Mutations in a nanobody designed against a Stackebrandtia OB-fold protein

The surface covered by the binder was made of β-strands and their adjoining loops, where hydrophobic side chains and exposed backbone lay among arginines. It belonged to a nucleic acid binding OB-fold protein of the tRNA/helicase type from Stackebrandtia, and the binder was a 112-residue nanobody. All structures and binding changes came from computational modelling rather than measurement. Residues are numbered sequentially along each chain, not by an antibody scheme.

Target: MPEHNRRRWAEILRRLTASEEDLYADQVRAESAKSGCRSCDSLERGVVAKVSGRITTVTFTPVATMPVLEAELYDGTSTVVLAWLGRRRIVGIEPGRRLIAAGRVAIRDEDRRVIYNPWYEIADTGG

Starting nanobody: EVQLVESGGGLVQAGGSLRLSCVASGITLSNEHMAWYRQPPGNERDWVATIFEDLTNYADSVKGRFTVSRDNAKNTLYLQMNSLEPEDTATYYCWDNDNEIWGQGTLVTVSS

Backbone model:
């Protein structure tokens, strides 16, 4: 290989080994950038926002009055919790799925961003 | 004081239609994050539909049959229920997601 390509390859490899999390975050952020959506790291208490991202976890919590289904949505900047009251399962809400959600932001436990009963739409895979 | 009052429930045969109303006082519904829930006899309260601004979501079991809407002039939220099935029998509740307030509920019974 030409000496120029070897140096470039070494720089690329260093970036990959030193910042795989940053590269993944960049990819998810690019996939999640949509007109009218706010980044998860900019969400504050009481803000009405639309967010776009990838579901990382889905959990179910039995509550005495009714069940709660939660999904963490990651957009490459941070996460927001989507909490559905009165739902045990939502078809299409599963880890890895891309989602657009909207609602009013609440703050749980000092700094966890949550949207209760969000409007949502399962986003098509782009590309 | 914010209050939500549902009406329009009743007995209907399978395949029939009903329109439920939820009249709000103490708030303006036009921009409120609202939902419909239902509680079948002896069961937990289940989500039916959400309306947030102009955006709507529906439970899979009611998609294509139920439509949520609102009339800002009457400060009223509606649930139009078509092609009713016995499994739709429940007490239906209006929920204000922003104020966390339930209505009193209206009973819908669908006979086979």
């Amino acid at each position: 290989m030409p000496e120029h390509n070897r140096r470039r390859w070494a720089e690329i490899l260093r970036r990959l080994t030193a910042s795989e999390e940053d590269l993944y975050a960049d990819q998810v952020r690019a996939e999640s950038a949509k007109s009218g959506c706010r980044s998860c790291d900019s969400l504050e208490r009481g803000v009405v926002a639309k967010v776009s991202g990838r579901i990382t976890t889905v959990t179910f919590t039995p509550v005495a009055t009714m069940p709660v289904l939660e999904a963490e949505l990651y957009d490459g900047t941070s996460t927001v919790v989507l909490a559905w009251l009165g739902r045990r399962r939502i078809v299409g809400i599963e880890p890895g799925r891309r989602l657009i959600a909207a609602g009013r932001v609440a703050i749980r436990d000092e700094d966890r961003r949550v949207i209760y009963n969000p409007w949502y739409e399962i986003a098509d895979t782009g590309g | 004081e914010v209050q939500l009052v549902e009406s329009g429930g009743g007995l209907v045969q399978a395949g029939g239609s009903l329109r439920l109303s939820c009249v709000a006082s103490g708030i303006t519904l036009s921009n409120e994050h609202m939902a419909w829930y239902r509680q079948p006899p002896g069961n937990e309260r289940d989500w039916v539909a959400t309306i947030f601004e102009d955006l709507t979501n529906y439970a899979d079991s009611v998609k294509g049959r139920f439509t949520v809407s609102r009339d800002n002039a009457k400060n009223t939220l509606y649930l139009q229920m078509n092609s009713l099935e016995p499994e739709d029998t429940a007490t239906y509740y209006c929920w204000d997601n922003d104020n966390e307030i339930w209505g009193q509920g209206t009973l819908v019974t669908v006979s086979s």

In the starting model, CDR2 of the binder placed F52 against target V48, A102 and G103, while L55, T56 and N57 ran alongside target W119. H33 in CDR1 and N97 in CDR3 hydrogen-bonded to the target's Y116–N117 segment, and D98 in CDR3 formed a salt bridge with target R104. Framework residues Y37, E44, W47 and W102 met target L85, R88, R87 and M66, respectively. All mutations were in the binder, and each variant was compared with its parent, the best design up to that point.

After H33N and L55R, the binder was predicted to lose affinity relative to the parent. N33 preserved the histidine's hydrogen bond to the backbone of target N117. R55 still lay against target W119, but it brought a positive charge close to target K50. Repulsion was a plausible contributor, although the mutations were not tested separately. The starting design remained the parent.

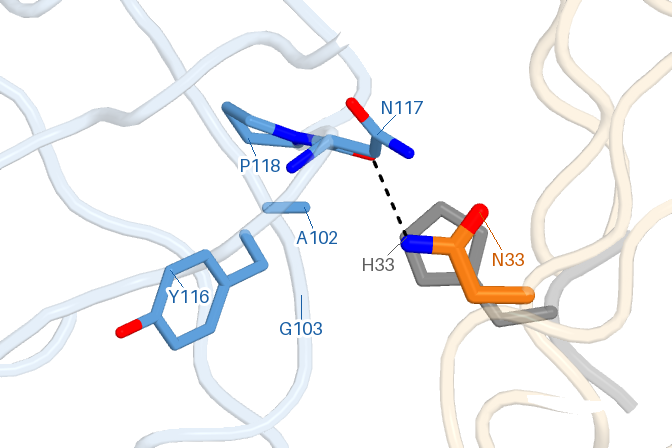
H33N near target Y116, N117 and P118, with the old side chain in gray, the new one in orange and target residues in blue. Only one of the repeated predictions is pictured each time, with dashes for its possible hydrogen bonds; a bond that most other predictions lack is treated as absent in the text.

The T56Y/N57I variant was predicted to bind the target far worse. In the parent, the backbone of binder T56 hydrogen-bonded to target W119, and N57 rested on target W119 and Y120 while bonding to the latter's backbone. The variant could not be placed reliably, so a poor fit of these more hydrophobic CDR2 residues was only a conjecture. It was discarded.

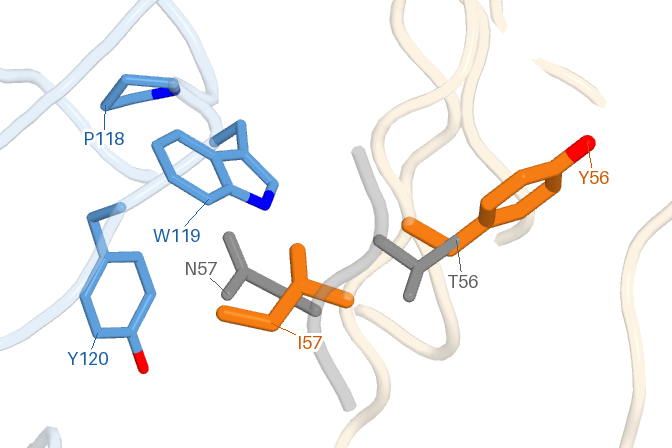
N57I and T56Y beside target P118, W119 and Y120.

In the F52Q/N57I variant, the binder's modelled hold on the target was much weaker. A polar amide replaced the ring that had covered target V48, A102 and G103, and isoleucine had no side-chain group for bonding to target Y120. Either change might have mattered, but no dependable binding geometry emerged, and neither was kept.

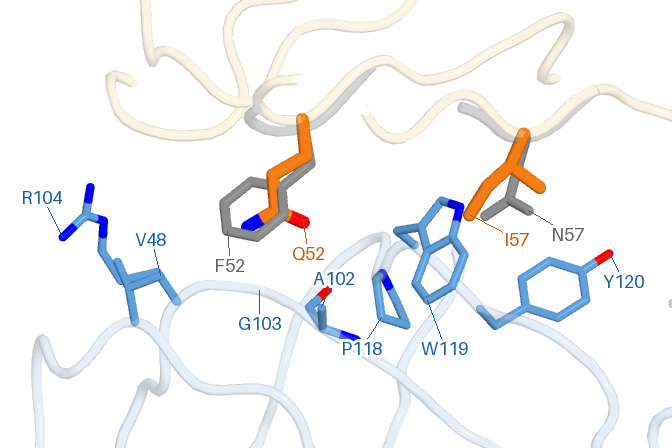
F52Q and N57I, laid onto the earlier design's pose, with target V48, G103, W119 and Y120.

After N57D and D98I, the binder showed a predicted gain in affinity. Binder position 98 exchanged its salt bridge with target R104 for packing against target G46 and R104 and a backbone hydrogen bond to target R45. Binder E32 took up a salt bridge with target R104, and H33 gained contact with target G103 and the R104 backbone. Meanwhile D57 made no steady contact, T56 lost its bond to target W119, and N97 lost its hold on target N117. A closer fit around target R104, whose long side chain offers nonpolar surface as well as charge, may have outweighed these losses. This variant became the parent.

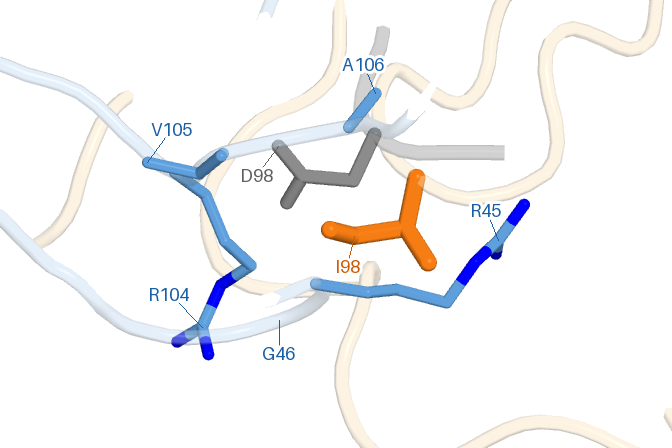
D98I among target R45, G46 and R104, with the old binder laid onto the new pose.

The T28D/N97D variant was computed to bind far worse and was dropped. Position 28 in CDR1 had no steady target contact before or after. D97 stayed against target Y116 but lost the hydrogen bond to its backbone, while E32 and H33 lost their newly gained contacts with target G103 and R104. Aspartate lacks the donor group of asparagine, which could explain the missing bond.

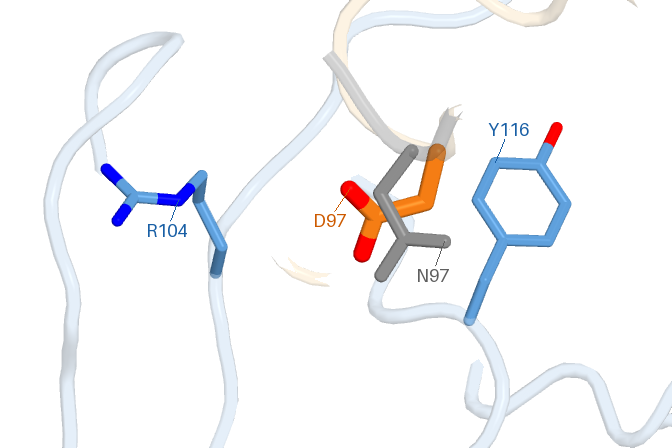
N97D beside target R104 and Y116, with the old binder laid onto the new pose.

In the F52G/E53V variant, the predicted hold on the target was much weaker. Glycine removed the side chain that had covered target V48, A102 and G103, whereas E53 had only grazed target V48. Uncovering that nonpolar patch seemed the likelier cause, though the model settled on no clear arrangement. The parent was retained.

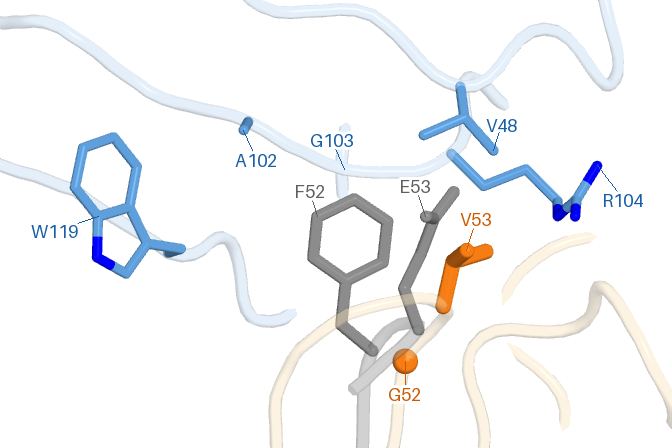
F52G and E53V near target V48, A102, G103 and R104.

After F52L and N97D, the binder showed a large predicted loss in affinity. It shifted on the target, and L52 left the target's V48 patch and merely brushed W119. D97 formed a salt bridge and a backbone hydrogen bond with target R104, while E32 and H33 lost their bonds to that residue. New contacts from H33 and W95 to target N117, and from binder D46 to target R88, apparently did not compensate. The variant was set aside.

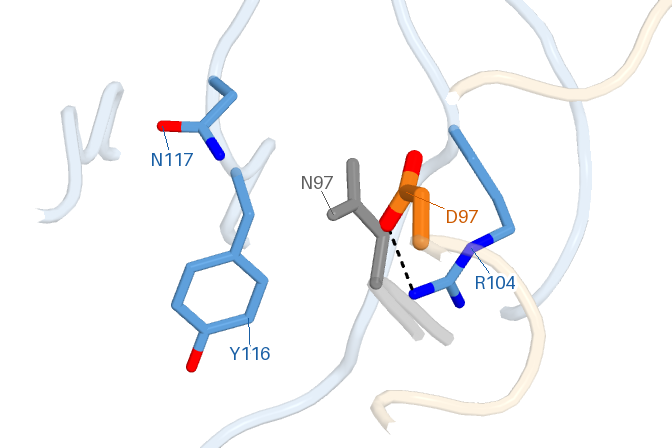
N97D with target R104, Y116 and N117.

The T50G/F52A variant was expected to bind far worse and was not kept. T50 had lightly touched target N117, and F52 had covered the patch around target V48. Shortening both probably left CDR2 with too little surface to meet the target, but the complex was too uncertain to show new contacts.

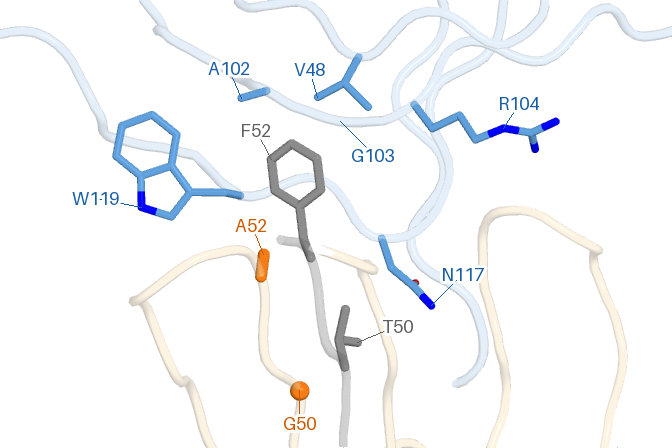
F52A and T50G facing target V48, G103, N117 and W119.

In the L55A/E100D variant, the computed hold on the target was much weaker. L55 had leaned on target W119, and E100 in CDR3 had packed against and hydrogen-bonded to target Y116. Both replacements were shorter, but without a reliable model of the complex the loss could not be traced to either. The parent stood.

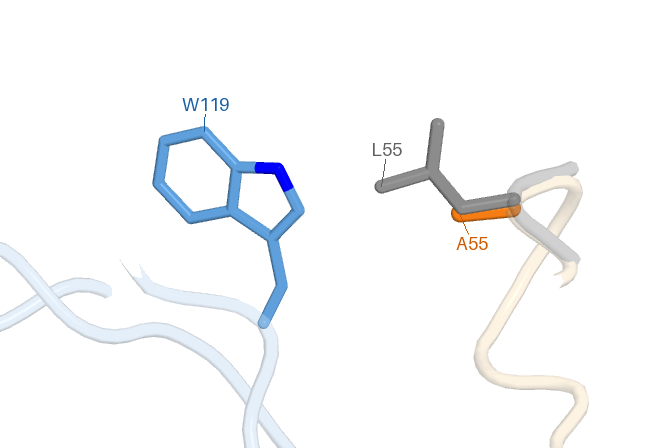
L55A beside target W119, with the variant laid onto the earlier design's pose.

After H33Q and F52L, the binder was predicted to gain affinity over the parent. Q33 kept the hydrogen bonds to the backbone of target R104 and Y116, giving up the histidine's packing and its bond to target N117. L52 lay against target V48, G103 and W119, and T50 now also reached W119. N97 moved its hydrogen bond from the backbone of target Y116 to that of R104, while E32 lost its salt bridge and Y37 its bond to target L85. Leucine could therefore fit this patch, suggesting that its earlier showing owed much to the accompanying N97D. Both mutations were carried forward.

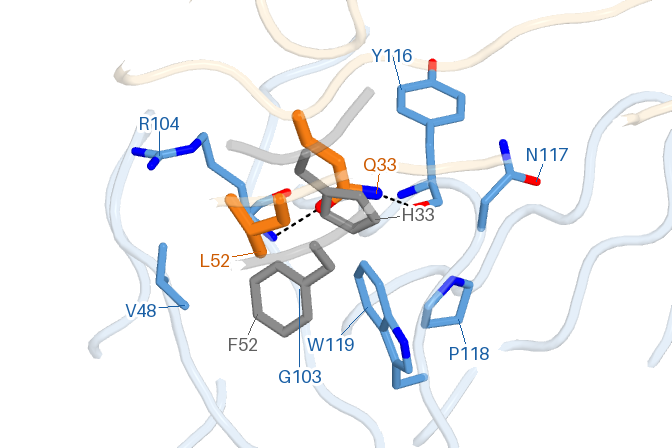
H33Q and F52L with target V48, G103, R104, Y116 and W119.

The L55R/W95Y variant was predicted to bind far worse than this new parent and was discarded. R55 maintained contact with target W119. In CDR3, W95 had spanned target L85 and Y116, whereas Y95 reached only L85, perhaps because its ring is smaller. Binder N97 also lost its bond to the target R104 backbone, and I98 its packing against target R45.

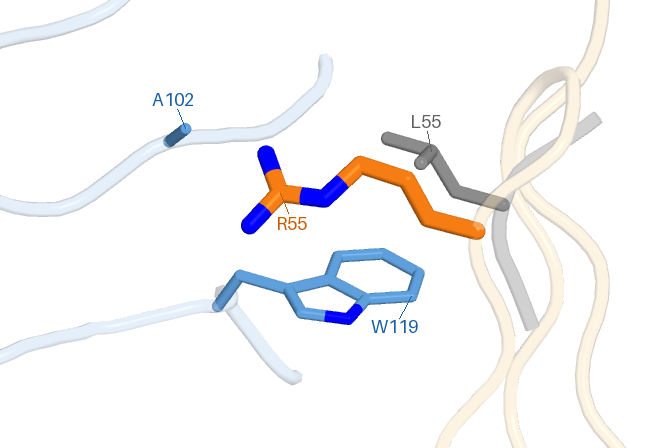
L55R near target A102 and W119.

In the T56Y/N97Y variant, the modelled hold on the target was much weaker. T56 had only skimmed target W119, but N97 had sat against target Y116 while bonding to the R104 backbone. A tyrosine may have been too large for that space, although no trustworthy placement was obtained. Neither mutation was kept.

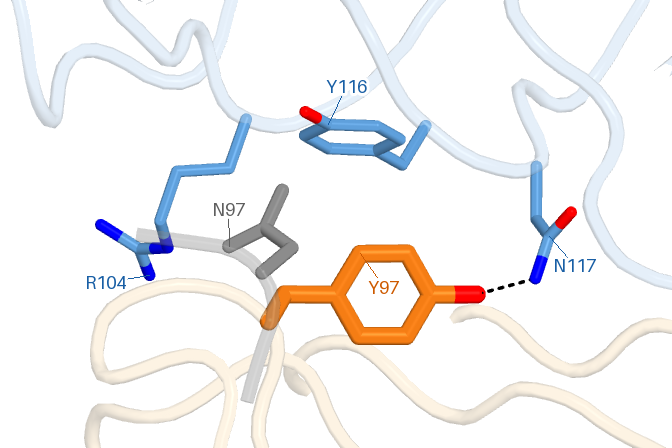
N97Y among target R104, Y116 and N117.

After L55D and I98V, the binder showed a predicted loss in affinity, and the parent was retained. D55 still touched target W119, though a carboxylate is generally a poorer partner than leucine for an aromatic face. V98 kept the contacts with target R45 and R104 but met G46 in place of A106, and framework W47 lost its packing against target G86. Reduced hydrophobic surface at either position could have been responsible.

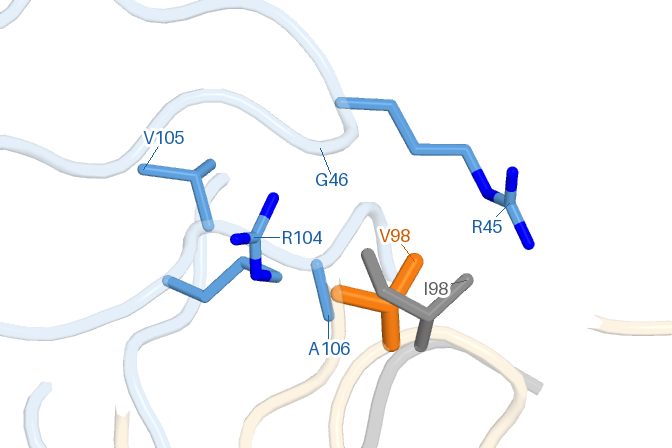
I98V with target R45, G46, R104 and A106.

The N99T/E100G variant was predicted to bind about the same and did not replace the parent. N99 had hydrogen-bonded to target R45 and E100 to target Y116, and neither replacement made steady contact. These CDR3 interactions thus appeared dispensable, possibly because water can satisfy such polar groups about as well.

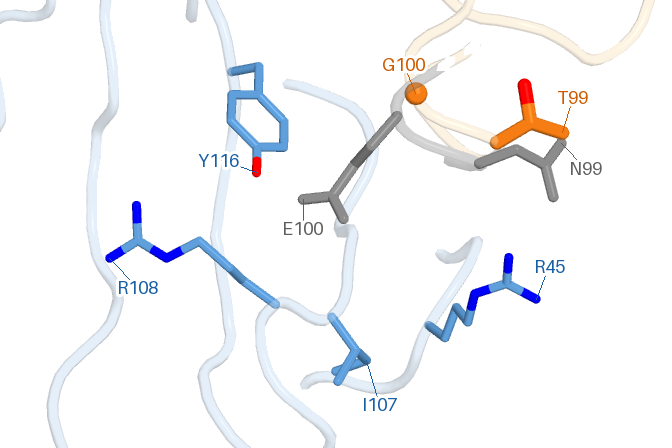
E100G and N99T near target R45, I107, R108 and Y116.

In the T50N/E100F variant, the predicted hold on the target was much weaker. N50 left target W119 for contact with N117 and a bond to its backbone, and F100 lay on target Y116 without a hydrogen bond. Binder Y37 regained its bond to target L85, but W47, W95 and N97 lost interactions with target G86, Y116 and R104, respectively. Since glycine had been tolerated at position 100, these rearrangements seemed a likelier cause than removal of the glutamate. The variant was dropped.

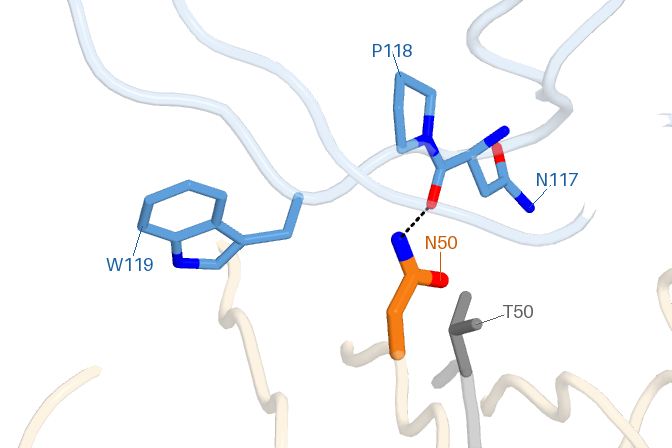
T50N beside target N117, P118 and W119.

After I98D and N99E, the binder showed a large computed loss in affinity. D98 restored the original salt bridge with target R104 but surrendered the isoleucine's contacts with target R45, R104 and A106, and E99 found no steady partner. T50 and L52 came away from target W119, and Y37 replaced binder R45 against target M66. Nonpolar packing appeared to suit position 98 better than charge pairing, although neither mutation was isolated. The parent stood.

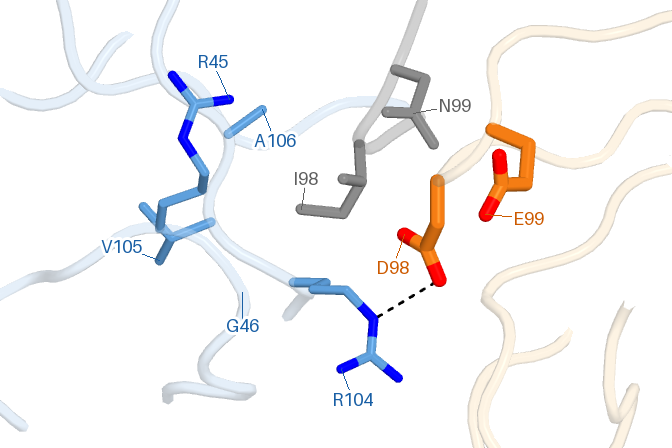
I98D and N99E near target R45, G46, R104 and A106.

The T28D/E32S variant was predicted to bind the target better and became the parent. Position 28 remained without steady contact, and S32, like the glutamate before it, only grazed target R104. Binder W47 and I98 lost packing against target G86 and R45, respectively. The contacts did not explain the gain, but the result pointed to N97D as the likelier liability in the earlier T28D/N97D pair.

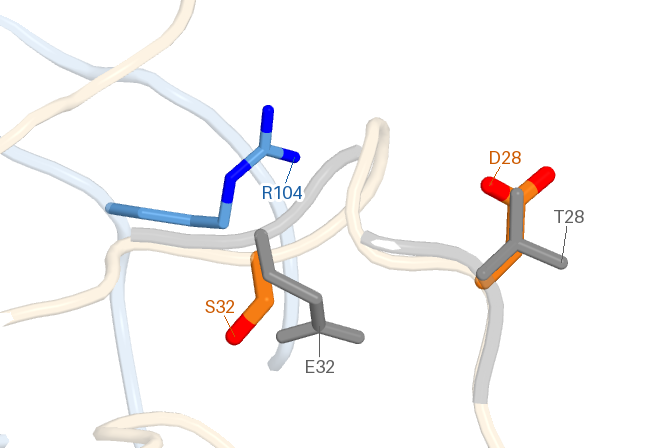
E32S and T28D with target R104.

In the S32Y/I98Y variant, the modelled hold on the target was much weaker. Y32 still made only glancing contact with target R104, and Y98 lay on target G46 and R104 without the backbone bond to target R45. Binder L52, E53 and N97 all lost interactions with target R104, although Q33 and Y37 gained bonds to the target backbone elsewhere. The added bulk may have disturbed the fit around that arginine, and the variant was set aside.

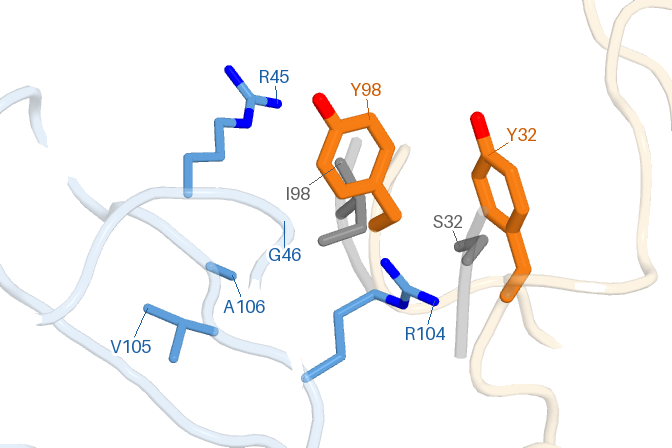
I98Y and S32Y around target R45, G46 and R104.

After I51T and N97R, the binder was predicted to show a large loss in affinity. I51 in CDR2 had scarcely met target W119, whereas N97 had engaged target Y116 and the R104 backbone. A long, positive side chain was plausibly ill suited beside target R104, but the variant's position on the target was unresolved. The parent was retained.

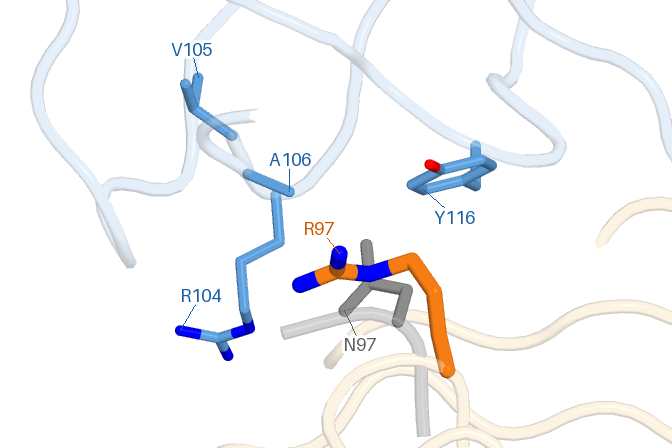
N97R near target R104, V105, A106 and Y116.

The best design overall carried T28D, E32S, H33Q, F52L, N57D and D98I. It was predicted to bind far better than the starting nanobody, and its interface was modelled with confidence.

Final nanobody: EVQLVESGGGLVQAGGSLRLSCVASGIDLSNSQMAWYRQPPGNERDWVATILEDLTDYADSVKGRFTVSRDNAKNTLYLQMNSLEPEDTATYYCWDNINEIWGQGTLVTVSS

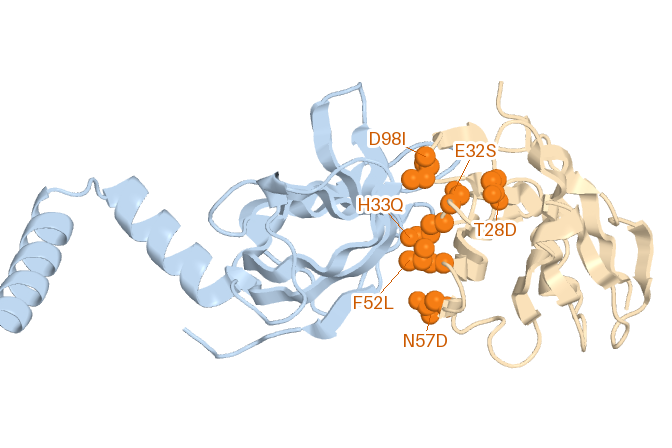
The whole final complex, with the target in pale blue, the binder in pale orange and the side chains that differ from the start as orange spheres.

Because mutations came in pairs, the preferences at single positions remained inferences. The predictions favored a binder that surrounded target R104, with neutral amides at binder positions 33 and 97 bonding to the target backbone, isoleucine at 98 lying along the arginine, and E53 pairing with its charge. They also favored a sizeable hydrophobic residue at 52 over target V48 and G103, T50 and L55 against target W119, and tryptophan at 95 across target L85 and Y116. Framework Y37, E44, R45, W47 and W102 covered the target's T65–P67 and L85–R88 segments and were never varied. Binder positions 99 and 100 tolerated small residues, and aspartate at 28 and 57 and serine at 32 accompanied predicted gains without a clear structural reason. The predictions disfavored variants with a tiny or polar residue at 52, a charged or shortened one at 55, tyrosine at 56, isoleucine at 57, a charged or bulky replacement for N97, or aspartate or tyrosine at 98.